The starting design is an antibody Fv modelled against the enterocin A immunity protein of Lactobacillales. Its VH loops lie across a helical face of the target and an adjoining loop, while VL covers one side of the same helical surface.

Target: MKAAETDPRKQAQQLIHDLYNRLIKRENPPETVTDITDVLLQVYRKLDNEKNPAALVNRLVNYIYRVGFDNKVHFDKAEEQLIIDLGTISNRAGFNGVYRSDAGNKAQFYSVFDR

Starting design: VH: EVQLVESGGGLVQPGGSLRLSCAASGFTFSSFYMNWVRQAPGKGLEWVGEIKTKANGGTTHYAESVKGRFTISRDDSKNSLYLQMNSLKTEDTAVYYCARLVFPFNNLYHPQDGLDPWGQGTTVTVSS VL: DIVMTQTPLSLSVTPGQPASISCKSSQSLRFMSSINVLNWVLQKPGQSPQRLIYEASNRSSGVPDRFSGSGSGTDFTLKISRVEAEDVGVYYCMQLELPKTFGQGTKLEIK

Backbone model:
């Protein structure tokens, strides 16, 4: 608990874990929700050794917004709060981003050189 | 500077075909969804369709009024967007604009969405 | 399809006076708790359209601060605090879900 609160990497992993567990319990989820859970799991694993965890979390949040909007995915209030809290972690890092449309590319989370 | 330039408009008879082009410069074209919007003479703006990036499946969506007759495509190697218009009707007479879709990121920096920029337009007249 | 309804459709304003344009959507435009996928677009005479306001309330780069957008859900407003001659044109609200739709437009003229 204390380590997760003081380490943004661990804070993000806890939020991802909680969001994943809520979404994986959905009955007959649309493909988009399945894609989101796959990406959540991939990011969770990558965060252990990620050099720039806030940037990775930023890409995760933008992915969820892009595919969620494109496919009209409904998130309940607790799920929305978890996504907002992940965004807060990325905002603390102060990223200068170009506002692109292609954030929904799932492949960005599957790197051959993720060590 | 970001620019979009449409071309290929002209006069065509009902039932005919026409292909519009939109040349993009000043940005990474392959990273943006692209849209076509039209404006009939003296009328308001009407969305025609959108194409996603290749990375996001390259899929297209169309307004009901053009579905089955119009096809949007893109060539990322040429920074170009296309609109193939078949079975043209007099009600397709309009100025056709291409526009770039920008996407809202989280609230990290002044998040943006919408169609920005728009091209100058190209005129299609469908008349016997 | 989400229907966008603008009022008024025409507005004639004395220079220096305020103007206000209403846009109502047939469905909520809220995505997540804080994002409204509503734009304002201006088409000046003889020009192509240009984005004026994004996410209901944020001015595009270069848009004067006399323009302000407000509202959420289904009810949105564009205000111009002091109308100038260069503000003449047609104002459209636009929603970004698929299929994208525009309001009918509001023509702003100077008296």
């Amino acid at each position: 608990m204390k380590a997760a609160e003081t380490d943004p990497r661990k804070q993000a992993q806890q939020l991802i874990h909680d969001l994943y567990n809520r979404l994986i319990k959905r009955e007959n989820p649309p493909e988009t929700v399945t894609d989101i859970t796959d990406v959540l799991l991939q990011v969770y694993r990558k965060l252990d050794n990620e050099k720039n965890p806030a940037a990775l979390v930023n890409r995760l949040v933008n992915y969820i917004y892009r595919v969620g909007f494109d496919n009209k995915v409904h998130f309940d209030k607790a799920e929305e709060q978890l996504i907002i809290d992940l965004g807060t972690i990325s905002n603390r890092a102060g990223f200068n981003g170009v506002y692109r449309s292609d954030a929904g590319n799932k492949a960005q989370f599957y790197s051959v050189f993720d060590r | 500077e970001v620019q979009l330039v449409e071309s290929g408009g002209g006069l065509v008879q009902p039932g005919g075909s026409l292909r519009l082009s939109c040349a993009a410069s000043g940005f990474t074209f392959s990273s943006f969804y692209m849209n076509w919007v039209r404006q009939a003479p003296g009328k308001g703006l009407e969305w025609v369709g959108e194409i996603k990036t290749k990375a996001n499946g390259g899929t297209t969506h169309y307004a009901e009024s053009v579905k089955g007759r119009f096809t949007i495509s893109r060539d990322d190697s040429k920074n170009s967007l296309y609109l193939q218009m078949n079975s043209l009707k007099t009600e397709d007479t309009a100025v056709y604009y291409c526009a770039r879709l920008v996407f809202p990121f989280n609230n990290l920096y002044h998040p943006q969405d919408g169609l920005d920029p728009w091209g100058q337009g190209t005129t299609v007249t469908v008349s016997s | 399809d989400i229907v966008m309804t603008q009022t008024p459709l025409s507005l004639s304003v004395t220079p220096g006076q305020p103007a206000s344009i209403s846009c109502k959507s047939s469905q909520s435009l809220r995505f997540m708790s804080s994002i409204n996928v509503l734009n304002w677009v201006l088409q000046k005479p003889g020009q192509s359209p240009q984005r004026l306001i994004y996410e209901a309330s944020n001015r595009s780069s270069g848009v004067p601060d006399r323009f302000s957008g407000s509202g959420s859900g289904t009810d949105f407003t564009l205000k111009i605090s002091r109308v100038e001659a260069e503000d003449v044109g047609v104002y459209y609200c636009m929603q970004l879900e698929l299929p994208k739709t525009f309001g009918q437009g509001t023509k702003l003229e100077i008296k």

All structures and binding changes here are computed, not measured in the laboratory. Numbering is sequential along each chain. Binder residues are marked VH or VL, and unmarked residues belong to the target.

At the outset, VH Phe103 in CDR-H3 rests against Tyr65, Arg66 and the target loop around Ser101. VH Tyr33 and VH Lys52 engage Asp70, and VL Phe31, VL Val37 and VL Glu97 gather around Phe69. This design serves as the first lead.

The first mutant carries VL F31W in CDR-L1, where the phenylalanine lies against Tyr65, Gly68 and Phe69. Following this substitution, the target is predicted to be bound better, and the mutant becomes the current lead. Tryptophan keeps those contacts and adds a hydrogen bond to the backbone of Val73. The gain probably comes from the indole NH, a donor that phenylalanine lacks.

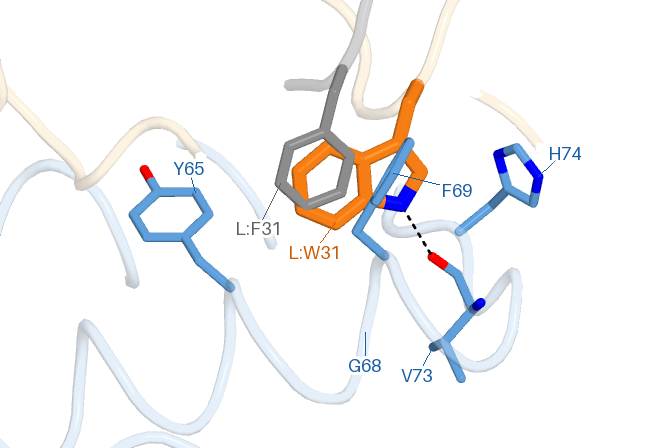
VL F31W is shown with the old side chain in gray, the new one in orange, and target Tyr65, Gly68, Phe69, Val73 and His74 in blue. Dashes in these pictures mark polar contacts in a single prediction; the text goes by what most predictions agree on, which may be fewer bonds.

VH N56Y replaces a CDR-H2 asparagine that hydrogen-bonds to the backbone of Gly104 and Asn105. The substitution leaves the modelled hold on the target looser than that of the current lead. Tyrosine contacts Val67, Asp70 and Gly104 and bonds to Asn71, but this apparently does not repay the loss of the backbone bonds.

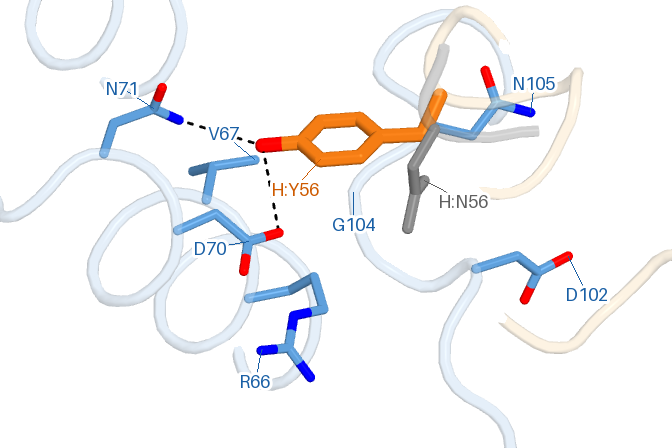
VH N56Y is shown with target Val67, Asp70, Asn71, Gly104 and Asn105.

The next mutant pairs VH N56S, at the same asparagine, with VH Y109N, at a CDR-H3 tyrosine that leans on Asn96. With both installed, the Fv is expected to be an inferior binder. The serine only grazes the loop around Gly104, and the new asparagine scarcely reaches Asn96 or Tyr99. Both side chains may be too short, though their effects cannot be separated.

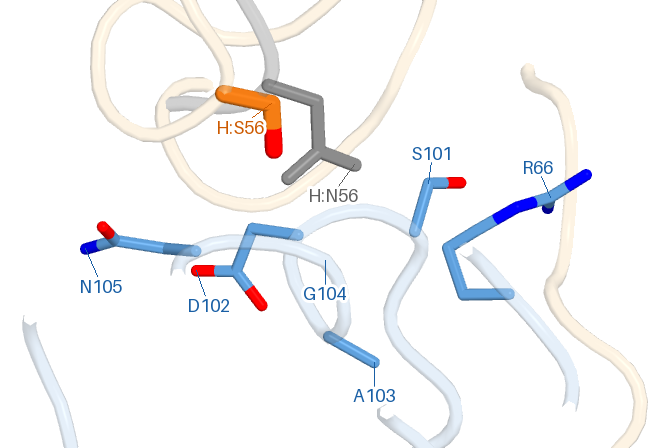
VH N56S is shown with target Arg66 and the loop from Ser101 to Asn105.

VH K52G removes a salt bridge to Asp70, and the accompanying VH P104N replaces a CDR-H3 proline in marginal contact with Tyr65. The pair helps predicted binding, and both substitutions pass into the current lead. The glycine has no persistent contact and the asparagine only brushes Gly97, but VH Phe105 now meets Tyr65 and VH Asn106 gains a hydrogen bond to Asn62. Releasing the proline's backbone constraint may let CDR-H3 settle better, although this mutant alone cannot assign the credit.

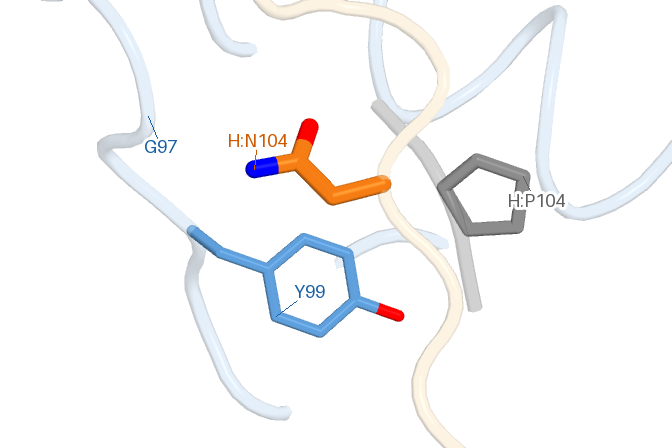
VH P104N is shown with target Gly97 and Tyr99.

VH D113L alters a CDR-H3 aspartate that has no stable contact with the target. When it is introduced into the current lead, computed binding improves, and the substitution is kept. Leucine packs against Phe69. A nonpolar side chain likely suits this aromatic ring better than a carboxylate, which is costly to shield from water.

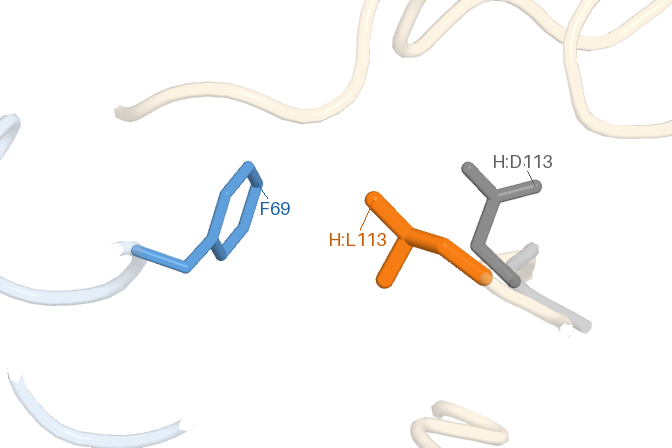
VH D113L is shown with target Phe69.

VH F103Y adds a hydroxyl to a ring that, in the current lead, sits among Tyr65, Arg66, Phe69 and Tyr99. Following this change, the target is predicted to be bound far worse. Tyrosine retains Arg66 and Tyr99 but loses Tyr65 and Phe69. The site seems to have little tolerance for extra length or polarity at the tip of the ring.

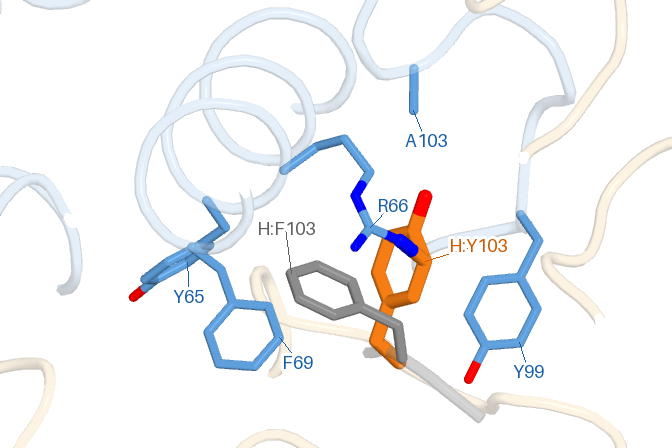
VH F103Y is shown with target Tyr65, Arg66, Phe69 and Tyr99.

VH Y33L replaces a CDR-H1 tyrosine that lies against Arg66 and Asp70 and hydrogen-bonds to the latter. It leaves the modelled hold much looser than that of the current lead. Leucine touches only Arg66, the pose shifts, and CDR-H2 loses contacts with Ser101, Ala103 and Gly104. The tyrosine therefore appears both to anchor Asp70 and to keep the neighbouring binder loop in register.

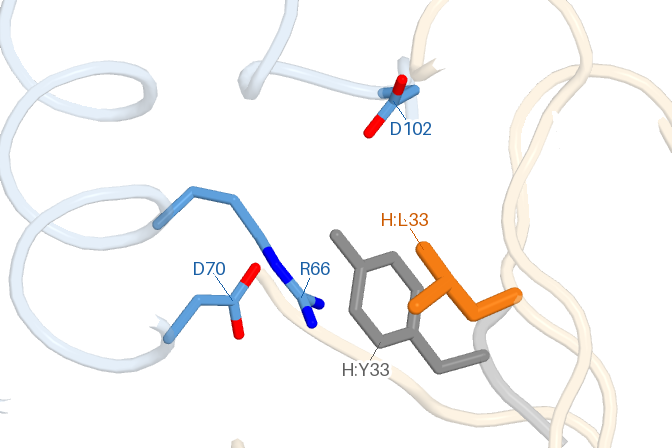
VH Y33L is shown with target Arg66, Asp70 and Asp102.

Another mutant combines VH S31D, at a serine touching Ser101, with VH L108G, at a leucine that contacts Asn91 and Asn96 and bonds to Asn96 through its backbone. With these installed, the Fv is expected to be a roughly equivalent binder, and the current lead stands. The aspartate meets Arg100 and bonds to the backbone of Ser101, while the glycine keeps only a faint contact with Asn91. A gain may offset a loss, or both changes may matter little.

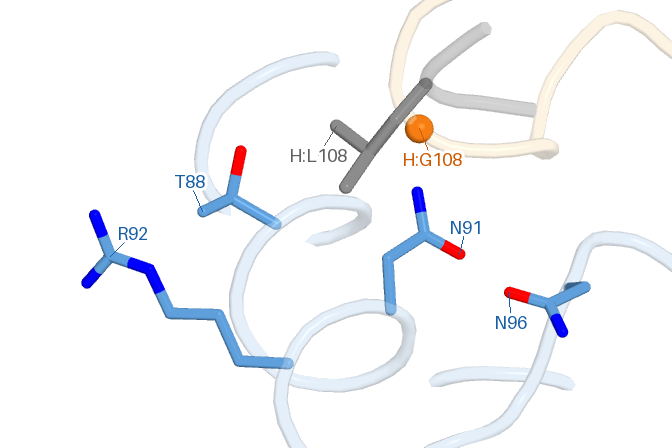
VH L108G is shown with target Thr88, Asn91, Arg92 and Asn96.

VH Y109L changes, this time alone, the tyrosine that rests on Asn96. The substitution hurts predicted binding. Leucine finds no lasting contact, and packing is also lost between VH Tyr33 and Asp70, VH Asn107 and Gly97, and VL Trp31 and His74. The long, flat ring probably reaches Asn96 in a way that shorter side chains cannot, consistent with the earlier mutant containing VH Y109N.

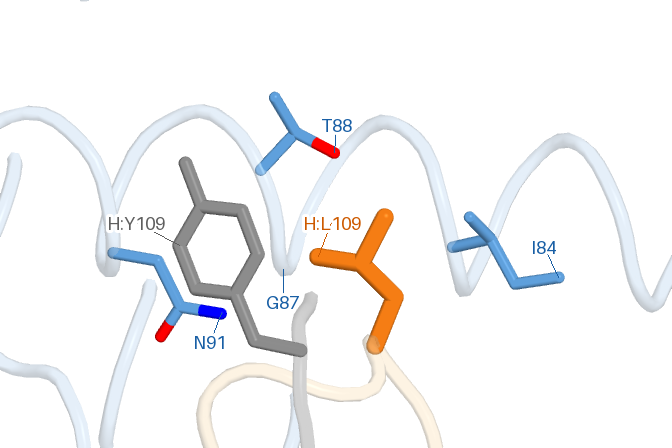
VH Y109L is shown with target Ile84, Gly87, Thr88 and Asn91, with the old binder laid onto the new pose.

VH F103L puts a branched aliphatic side chain in place of the ring amid Tyr65, Arg66, Phe69 and Tyr99. When it enters the current lead, computed binding declines sharply. Leucine keeps only Arg66, and new contacts to Tyr99 from other VH residues do not compensate. Hydrophobicity alone seems insufficient without the breadth of a phenyl ring.

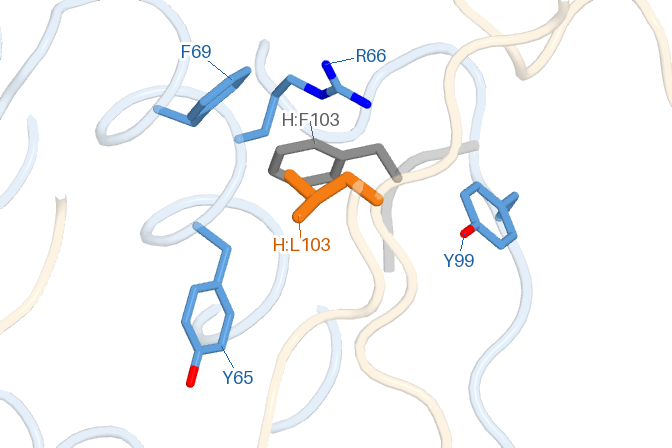
VH F103L is shown with target Tyr65, Arg66, Phe69 and Tyr99.

VH F105W enlarges a CDR-H3 ring that lies on Tyr65 and Phe69. Following the substitution, the target is predicted to be bound worse than by the current lead. Tryptophan trades Phe69 for Val61 and forms a backbone hydrogen bond with Gly97, while VH Asn106 loses its packing against Val61 and Tyr65. The larger ring may be displacing its neighbour from the helix.

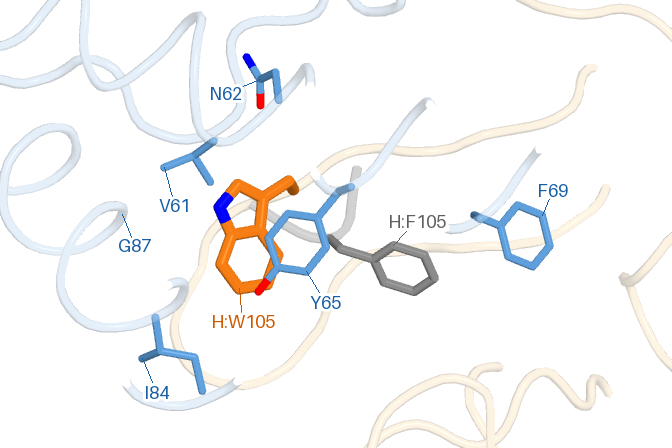
VH F105W is shown with target Val61, Asn62, Tyr65 and Phe69.

VH F103W is next combined with VL S33F. The phenylalanine contacts Tyr65, Arg66, Phe69 and Tyr99, and the CDR-L1 serine touches Lys77 and hydrogen-bonds to Glu80. Together the substitutions leave the modelled hold far looser. The tryptophan loses Tyr99, VL Phe33 exchanges the Glu80 bonds for contact with Ile84, and a shifted pose brings VH Glu50 near the like-charged Asp70. Added bulk at either site could be responsible.

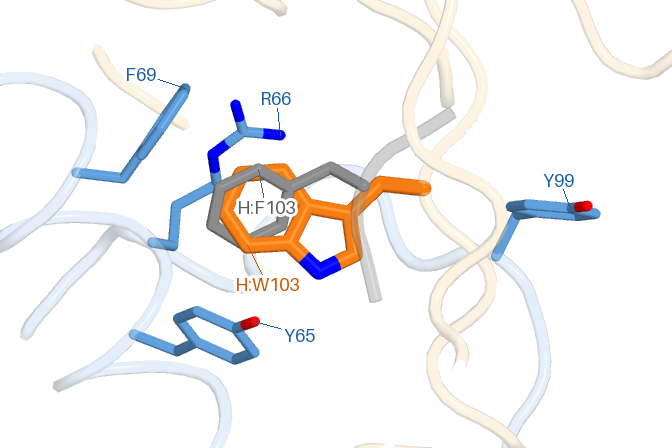
VH F103W is shown with target Tyr65, Arg66, Phe69 and Tyr99.

VH N104P restores the starting proline where the asparagine of the current lead now hydrogen-bonds to the backbone of Gly97. With proline installed, the Fv is expected to be an inferior binder. That bond disappears, as do the contacts of VH Phe105 with Tyr65, VH Leu108 with Asn91 and VH Leu113 with Phe69. Because VH Gly52 is still present, this result supports a contribution from the asparagine itself, plausibly through both hydrogen bonding and loop shape.

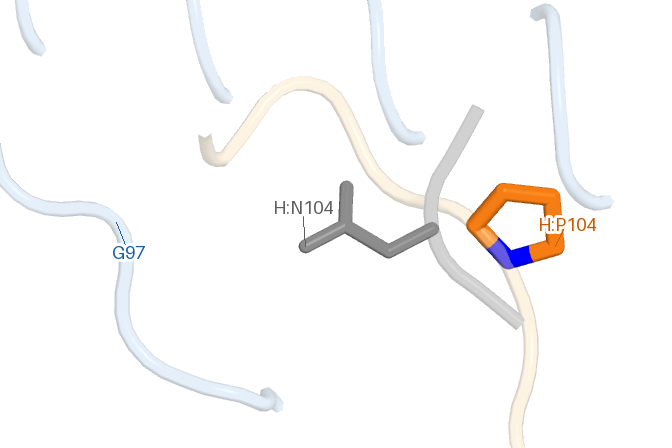
VH N104P is shown with target Gly97.

VH F103R introduces a positive charge where the phenylalanine meets Tyr65, Arg66, Phe69 and Tyr99. It hurts predicted binding severely. The mutant cannot be placed reliably on the target, so its contacts are unknown. Repulsion from Arg66 and the cost of burying a charge are plausible causes.

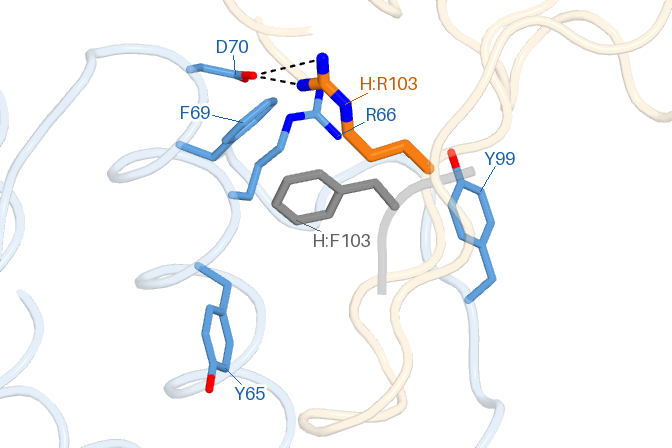
VH F103R is shown with target Tyr65, Arg66, Phe69, Asp70 and Tyr99.

VH S30N changes a CDR-H1 serine that only skims Ser101. When it is introduced, computed binding holds about steady, and the current lead is retained. Asparagine makes the same glancing contact, which suggests that this peripheral position contributes little with either side chain.

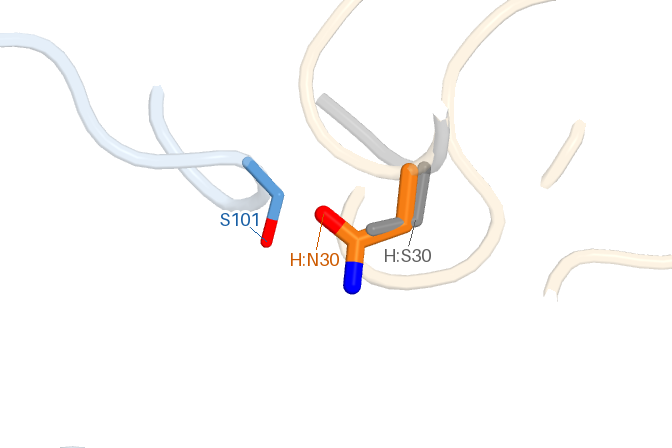
VH S30N is shown with target Ser101.

VH N107S and VL W31M are made together. The asparagine rests on Gly97, while the tryptophan covers Tyr65, Gly68, Phe69 and His74 and forms hydrogen bonds with Val73 and His74. Following these substitutions, the target is predicted to be bound far worse than by the current lead. No dependable model of the complex emerges to explain why. Loss of the indole is a reasonable suspect given the VL F31W result, but neither change is isolated here.

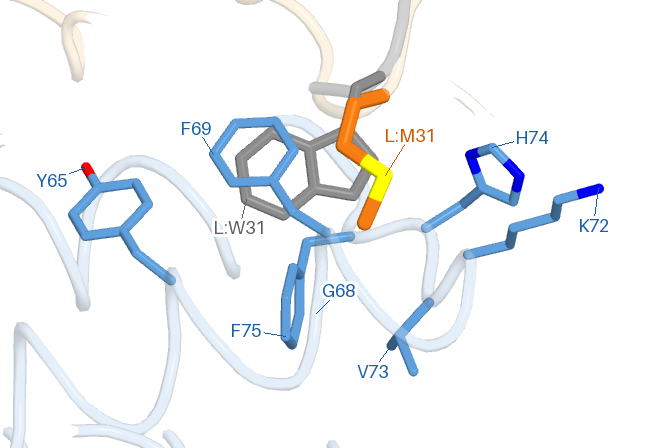
VL W31M is shown with target Tyr65, Gly68, Phe69, Val73 and His74.

The best design of the series carries VL F31W together with VH K52G, VH P104N and VH D113L. Its predicted binding is far better than that of the starting design, and its interface is modelled with confidence.

Final design: VH: EVQLVESGGGLVQPGGSLRLSCAASGFTFSSFYMNWVRQAPGKGLEWVGEIGTKANGGTTHYAESVKGRFTISRDDSKNSLYLQMNSLKTEDTAVYYCARLVFNFNNLYHPQLGLDPWGQGTTVTVSS VL: DIVMTQTPLSLSVTPGQPASISCKSSQSLRWMSSINVLNWVLQKPGQSPQRLIYEASNRSSGVPDRFSGSGSGTDFTLKISRVEAEDVGVYYCMQLELPKTFGQGTKLEIK

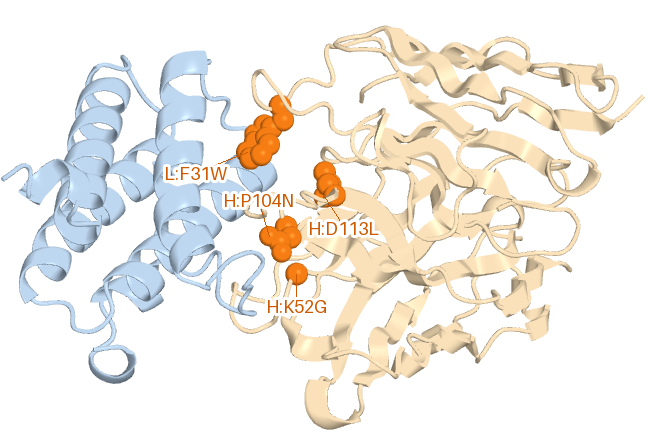
The final complex is shown with the target in pale blue, the binder in pale orange and the side chains that differ from the start as orange spheres.

The predictions favor a binder that surrounds the target's Tyr65 and Phe69 with closely fitted nonpolar side chains. VH position 103 appears especially demanding: phenylalanine is strongly preferred to tyrosine, leucine or arginine, and tryptophan also fares badly, though only tested alongside another substitution. Around it, the favored residues are phenylalanine at VH 105, leucine at VH 113 and tryptophan at VL 31, whose indole also bonds to the target backbone.

Beyond this patch, the predictions favor side chains with the reach and polarity to meet particular partners. These are tyrosine at VH 33 for Asp70, tyrosine at VH 109 for Asn96, and asparagines at VH 56 and VH 104 for the backbone of the target loop. The salt bridge from VH 52 appears dispensable, although its removal is never tested alone, and VH 30 accepts serine or asparagine. The changes to avoid, by these predictions, are charge or a mismatched shape at VH 103, extra bulk at VH 56 or VH 105, shorter replacements for the tyrosines at VH 33 and VH 109, and proline at VH 104.